The target was a DUF4760 domain-containing protein from Burkholderiaceae, or possibly one domain of it, with the sequence: MACELQSGWTTVIQASAAALSPIIAIAAGWIAWQQVRINRNKLKLDRFDKRFTVHEAAMTFVAKVATRGNVDTAEMNEFIAKTRGTRFLLSKEIADYLDEIYRNAGRLRSVSISMEALTLSDEVRQKFSDKWLELNEWFQKQLDVIPEKFSPFLSIDDM

The starting design was a 75-residue minibinder: SLREILREILYNYFRNKYEDFPDPENLYSAIEEDAEEMYDLFSAVLGDEFPITKEEFREIFEEVLEEFKEAIERQ

Folding the sequences together gives this model.
Amino acid sequence: MACELQSGWTTVIQASAAALSPIIAIAAGWIAWQQVRINRNKLKLDRFDKRFTVHEAAMTFVAKVATRGNVDTAEMNEFIAKTRGTRFLLSKEIADYLDEIYRNAGRLRSVSISMEALTLSDEVRQKFSDKWLELNEWFQKQLDVIPEKFSPFLSIDDM
Amino acid sequence: SLREILREILYNYFRNKYEDFPDPENLYSAIEEDAEEMYDLFSAVLGDEFPITKEEFREIFEEVLEEFKEAIERQ
């Protein structure tokens, strides 16, 4: 009598536990699948965010230079700091272009310093002024060039 | 003269870099690395009126750099 009562009760408990096991496995599988999906999307967004950060650093730097017609060392260092660490995410073409931006900023700074010299003749001053204008115009044009060069690397499916 | 103009420009450039450069240990090596780019820039800007060879420019560059170093040491 007591053995059969415990056996009947044990069977109900075992059957209930057995029914819960597939349900738990399905929920765990669904949760794991959701984690994989979330992690995949996060990686995609992280790579886009890093590439977009380089694009924004270049736009910000060029806009400052084009607006002021000069540049200081701190701004050039900030540009390098924001763009150099993630160059491996970019093509060689874009990396070379960022180097060209940096070189032309250095040239603009050198020309600006040269124009401050007290011993300049009017003729030499004019030549440096013409170079300054050339470099400034180049920087203004880059506001259109940067988006074009980066657009292949800022595409994230159906944006 | 052009030589005197260059000496003033170079001295101003070194002073400007000295004031702004974030890594003092590497300052003079960074200045030395700039010499060729500066020659190319001045040659492009001044064109036919830049009768100074690369070797002559380097001599002027080093002379002014030594004058600058001495001026800094006196402070």

The site was a mostly helical surface of the target, running from R103 to K131 through a loop at A117 to S121, with T73 nearby. The binder's first helix lay against the loop and target residues R109, I113 and S114. Its second helix faced the target's nonpolar V111, V124 and F128 and basic R103, R107, K127 and K131. All structures and effects on binding described here were computed, not measured. Each variant was compared with the baseline, the best design up to that point.

The first substitution, L46Q, replaced a leucine in the binder's second helix that rested against target V124 and K127 and made a backbone hydrogen bond to K127. Predicted binding was far weaker. The variant could not be placed reliably on the target, which suggested that a polar amide was a poor match for the valine and the hydrocarbon stem of the lysine.

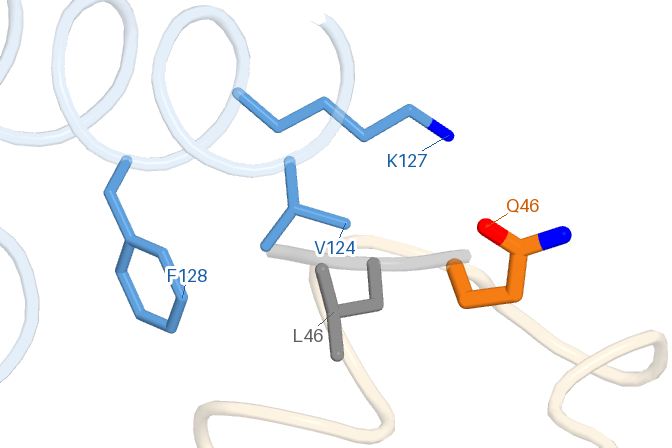
L46Q near target V124, K127 and F128, with the old side chain in gray, the new one in orange and target residues in blue. Dashes in these pictures mark polar contacts in a single prediction; the discussion ignores those that don't recur across predictions.

In the first helix, E8M removed a glutamate that lay along target A117, L118 and T119, hydrogen bonding to the backbone of L118 and T119 and to the T119 side chain. This variant scored far below the baseline. No dependable binding mode emerged, probably because methionine, although similar in length, cannot reproduce the hydrogen bonds of a carboxylate.

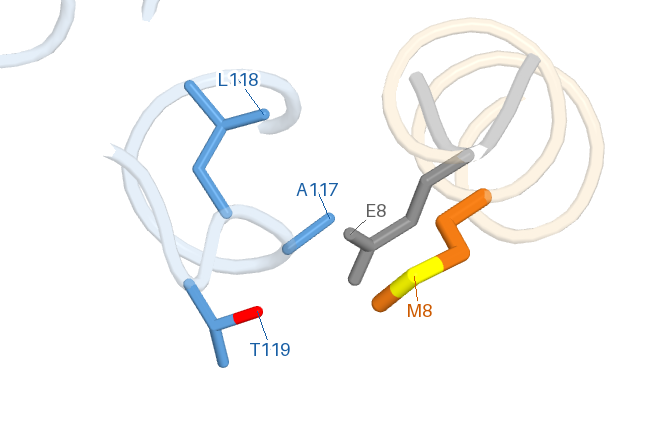
E8M beside target A117, L118 and T119.

E37Q neutralized a second-helix glutamate that formed salt bridges with target R103 and R107. The substitution was predicted to diminish binding, and the binder's placement became uncertain. Since glutamine nearly preserves the shape of glutamate, the missing charge was the likely cause.

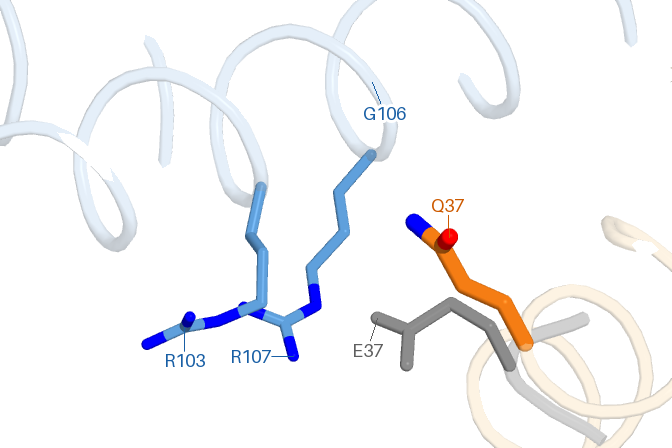
E37Q with target R103, G106 and R107.

In the loop after the second helix, E49I replaced a glutamate that paired with target K127 but also sat near the negatively charged target E123. The modelled interaction became stronger, and E49I was carried forward. The isoleucine lay against both E123 and K127, while binder L46 gained contact with target F128. Relief of charge repulsion and added nonpolar contact apparently outweighed the lost salt bridge.

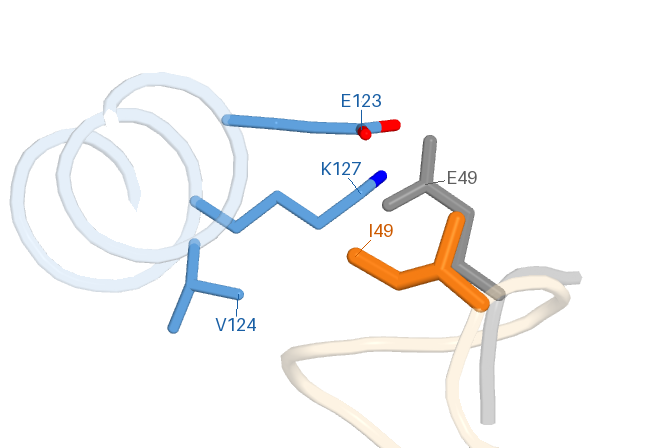
E49I with target E123, V124 and K127.

A44D put a carboxylate on the second helix, where alanine had made no lasting contact with the target. It was predicted to boost binding and joined E49I in the baseline. The aspartate formed salt bridges with target R107 and K131, so the gain plausibly came from matching an unused position to the positive charges opposite it.

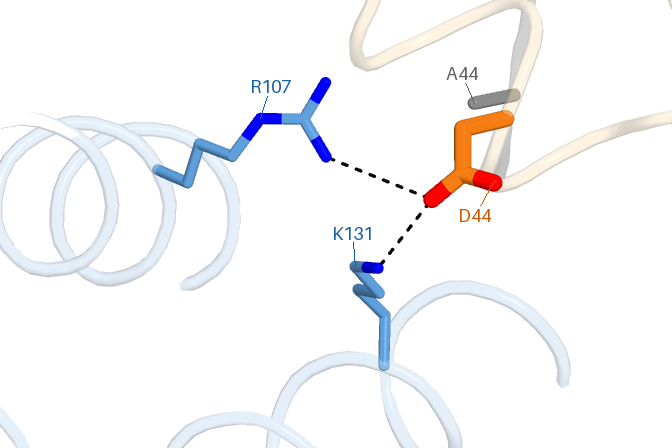
A44D with target R107 and K131.

One helical turn away, L41Q exchanged a leucine that leaned on target R107 and V111 for a polar residue. The modelled interaction weakened sharply. The glutamine met target G106 instead, and binder D20, E37 and F42 lost their packing against target T73, R103 and F128, respectively. Such scattered losses suggested that the leucine helped seat the whole binder.

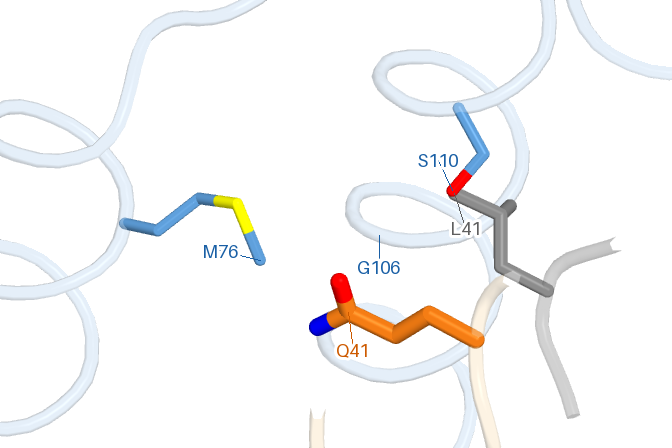
L41Q with target M76, G106 and S110.

I49Y introduced an aromatic ring where the binder's loop isoleucine contacted target E123 and K127. The variant scored below the baseline, so isoleucine stayed. Tyrosine kept both neighbours and added a hydrogen bond to E123, but binder I5 lost contact with target V124. Accommodating the larger ring may have cost more than the hydrogen bond returned.

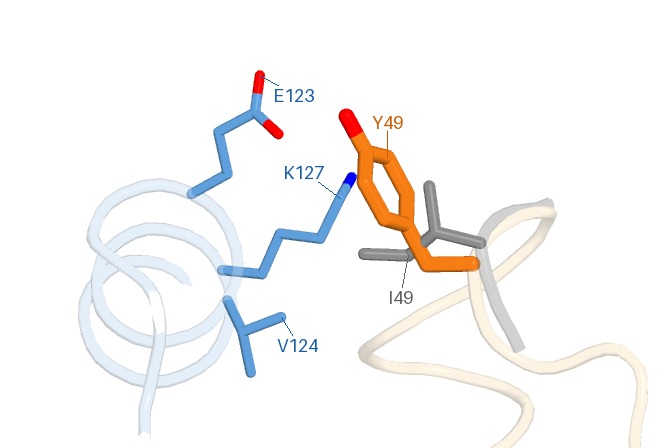
I49Y with target E123, V124 and K127.

E37D shortened the binder glutamate that lay against target R103 and paired with both R103 and R107. Predicted binding was weaker. Aspartate kept those salt bridges but not the packing against R103, and although binder L41 gained contact with target K131, binder D44 lost its bridge to R107. Taken with E37Q, this implied that position 37 needed reach as well as charge.

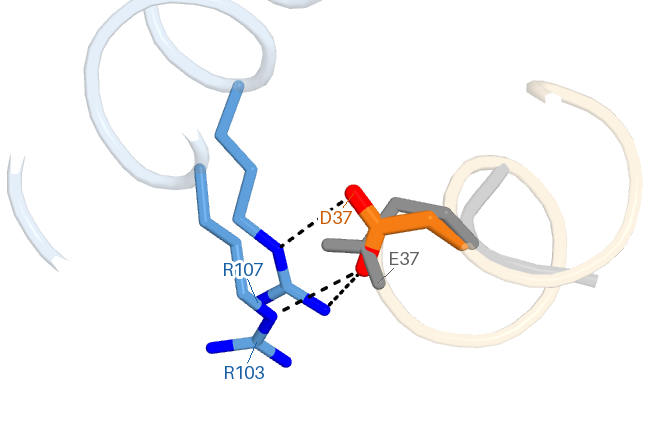
E37D with target R103 and R107.

E8F placed phenylalanine at the binder position that hydrogen bonded to L118 and T119 in the target loop. It was predicted to diminish binding greatly. The ring contacted only target A117, and binder I5 came away from target T119, L120 and V124. As with methionine, nonpolar bulk seemed unable to stand in for the hydrogen bonds that held the first helix to the loop.

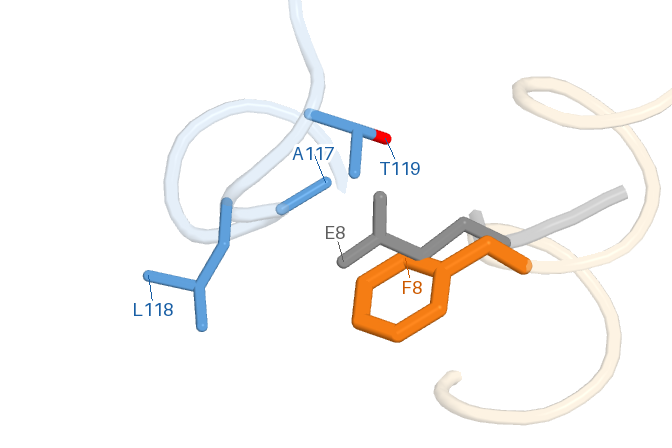
E8F beside target A117, L118 and T119.

With L41Y, the binder leucine next to target R107 and V111 became a larger, aromatic residue. This variant scored far below the baseline. The binder moved, leaving the tyrosine grazing target G29, outside the original site, and separating binder Y13 from target I113 and binder E37 from target R103. The space that suited leucine probably could not accept the ring and its hydroxyl.

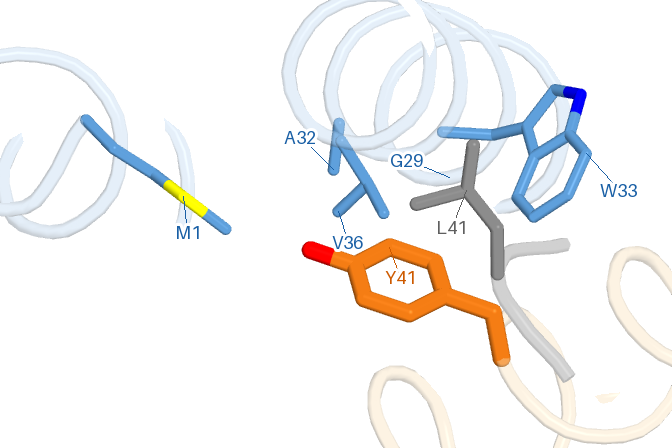
L41Y with target M1, G29, A32, W33 and V36.

F42M and L46W were made together in the second helix, where F42 contacted target F128 and L46 contacted target K127. Predicted binding was much weaker. In a shifted arrangement, the tryptophan took over F128, the methionine only brushed target S110, and binder I5 left target T119, L120 and V124. New contacts, including a salt bridge from binder D48 to target K131, did not compensate. Redistributing bulk may have spoiled the fit, but neither substitution could be blamed alone.

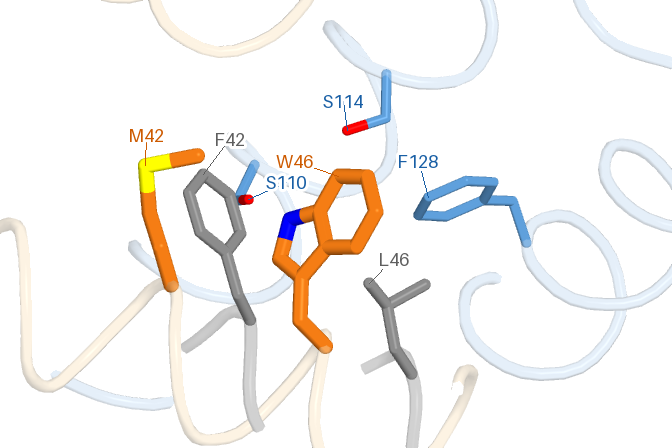
F42M and L46W with target S110, S114 and F128.

P22R changed a proline in a binder loop that made only glancing contact with target N77. Predicted binding was essentially unchanged, and the proline was retained. The arginine found no consistent partner, as might be expected at the margin of an interface.

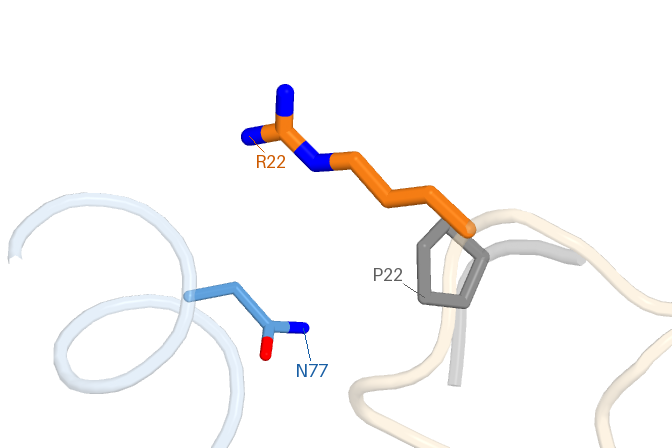
P22R near target N77.

Another variant combined E37D and L41Q, altering the glutamate paired with target R103 and R107 and the leucine against target R107 and V111. The modelled interaction became far weaker, with no well-defined placement of the binder. Each substitution had been unfavorable alone, and there was no sign that either offset the other.

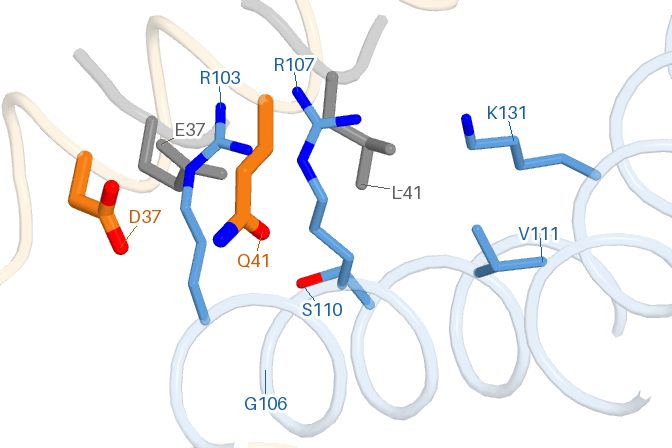
E37D and L41Q with target R103, G106, R107, S110, V111 and K131.

E8D preserved the charge of the binder glutamate that lay along target A117 to T119 but shortened it by one methylene group. It scored below the baseline. Aspartate still hydrogen bonded to T119 but lost the packing and the bonds to the loop backbone. Binder I5 also lost target V124, although binder N16 and L41 gained contacts with target R109 and K131, respectively. The penalty was milder than for methionine or phenylalanine, suggesting that the carboxylate did part of the work and that glutamate's length brought it to the backbone.

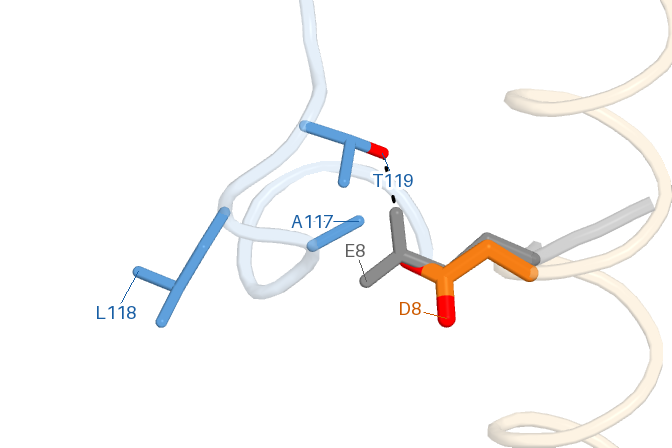
E8D beside target A117, L118 and T119.

N12L and Y13F altered adjacent residues of the first helix, an asparagine that skimmed target I113 and A117 and a tyrosine that rested on I113. Predicted binding was stronger, and both substitutions entered the baseline. The leucine settled against target E116 and A117, while the phenylalanine kept I113 and added target S110. Elsewhere, binder L41 traded target V111 for S110, and binder E37 lost its packing against target R103. A more nonpolar face probably covered this stretch of the target better, though the contribution of each substitution was not separated.

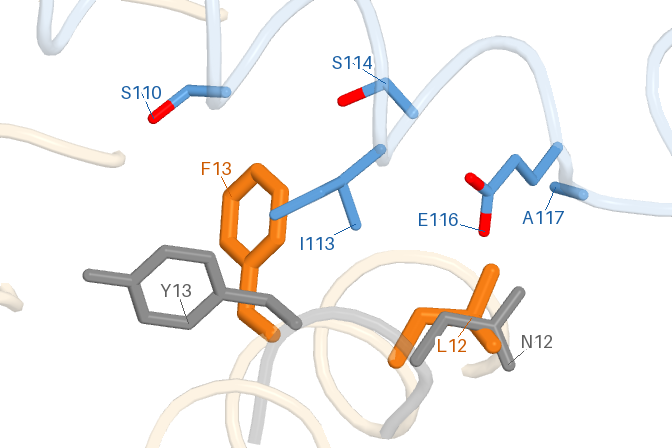
N12L and Y13F with target S110, I113, S114, E116 and A117.

Farther along the first helix, K17V replaced a lysine that had no persistent partner on the target. The modelled interaction weakened. Valine made marginal contact with target T73 and binder L41 regained target V111, but binder F13 lost target S110 and binder D20 lost its salt bridge with target R109. The effect may have been indirect, since β-branched valine is less suited to a helix than lysine and could have disturbed its neighbours.

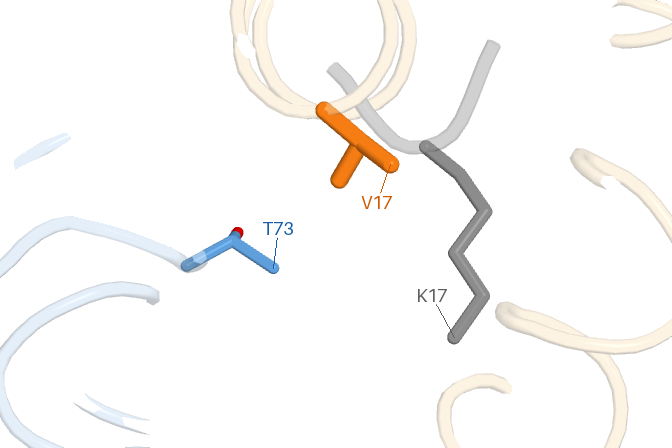
K17V near target T73.

L46M and D48E changed two binder residues that both engaged target K127, the leucine by packing and the loop aspartate by a salt bridge. Together they were predicted to diminish binding severely. The binder slid, bringing the methionine to target F128 and the glutamate to target K131, while binder I5 parted from target T119 and binder D20 from target T73. The longer side chains may have favored a different alignment on the target, although their individual roles remained unresolved.

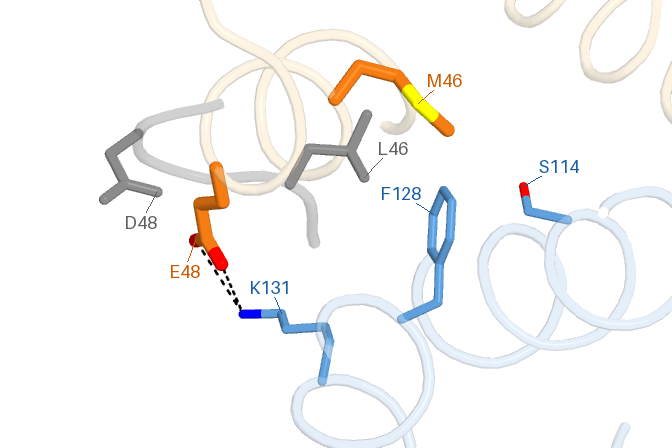
L46M and D48E with target S114, F128 and K131.

N16K replaced a first-helix asparagine that hydrogen bonded to target R109 and touched target I113. The variant scored about level with the baseline and was not adopted. Lysine kept the I113 contact and exchanged the hydrogen bond for a salt bridge with target E116, apparently an even trade.

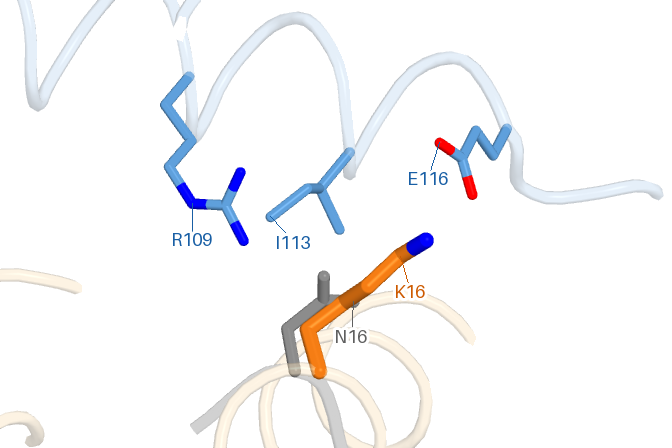
N16K with target R109, I113 and E116.

N16K was then paired with L41Q, changing both the asparagine at target R109 and I113 and the leucine that now lay against target S110. Predicted binding was far weaker, and the complex had no reliable geometry. Because N16K alone had been neutral and L41Q had been damaging in an earlier baseline, loss of the leucine was the more likely cause.

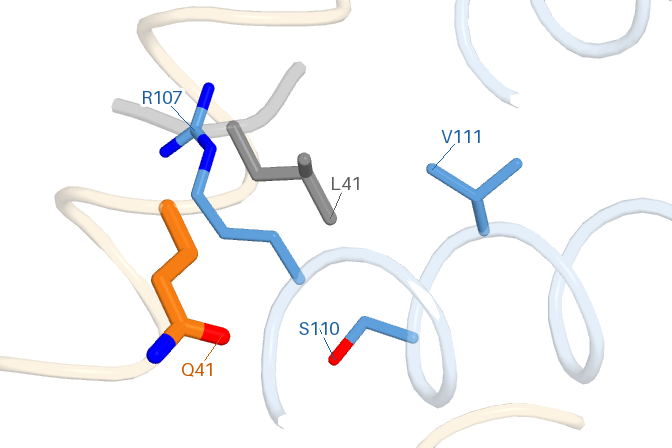
L41Q with target R107, S110 and V111.

The best design overall carried N12L, Y13F, A44D and E49I. It scored far above the starting design, and its interface was predicted with confidence. Its sequence was: SLREILREILYLFFRNKYEDFPDPENLYSAIEEDAEEMYDLFSDVLGDIFPITKEEFREIFEEVLEEFKEAIERQ

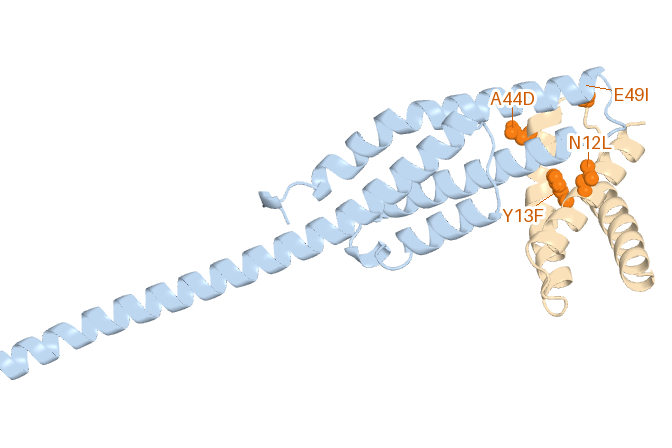
The final complex, with the target in pale blue, the binder in pale orange and the side chains that differed from the start as orange spheres.

On the binder's first helix, the predictions favored glutamate at position 8, long enough to hydrogen bond to the backbone of target L118 and T119. They also favored the nonpolar pair L12 and F13 against the target surface from S110 to A117. On the second helix, they favored leucine at 41 and retention of the nonpolar F42 and L46 against target F128 and K127. Acidic residues completed that face, with glutamate at 37 and aspartate at 44 directed toward the target's basic patch around R107 and K131. At binder position 49, beside target E123, isoleucine was preferred to either a like charge or a tyrosine ring.

Binder positions 16 and 22 each tolerated a basic residue without predicted gain. The changes to avoid were a nonpolar or shorter residue at 8, a neutral or shorter one at 37, glutamine at 41 or 46, tyrosine at 41, valine at 17, and the paired substitutions around 46 that displaced the binder. In these models, the target rewarded side chains that matched it in length and shape as well as in charge.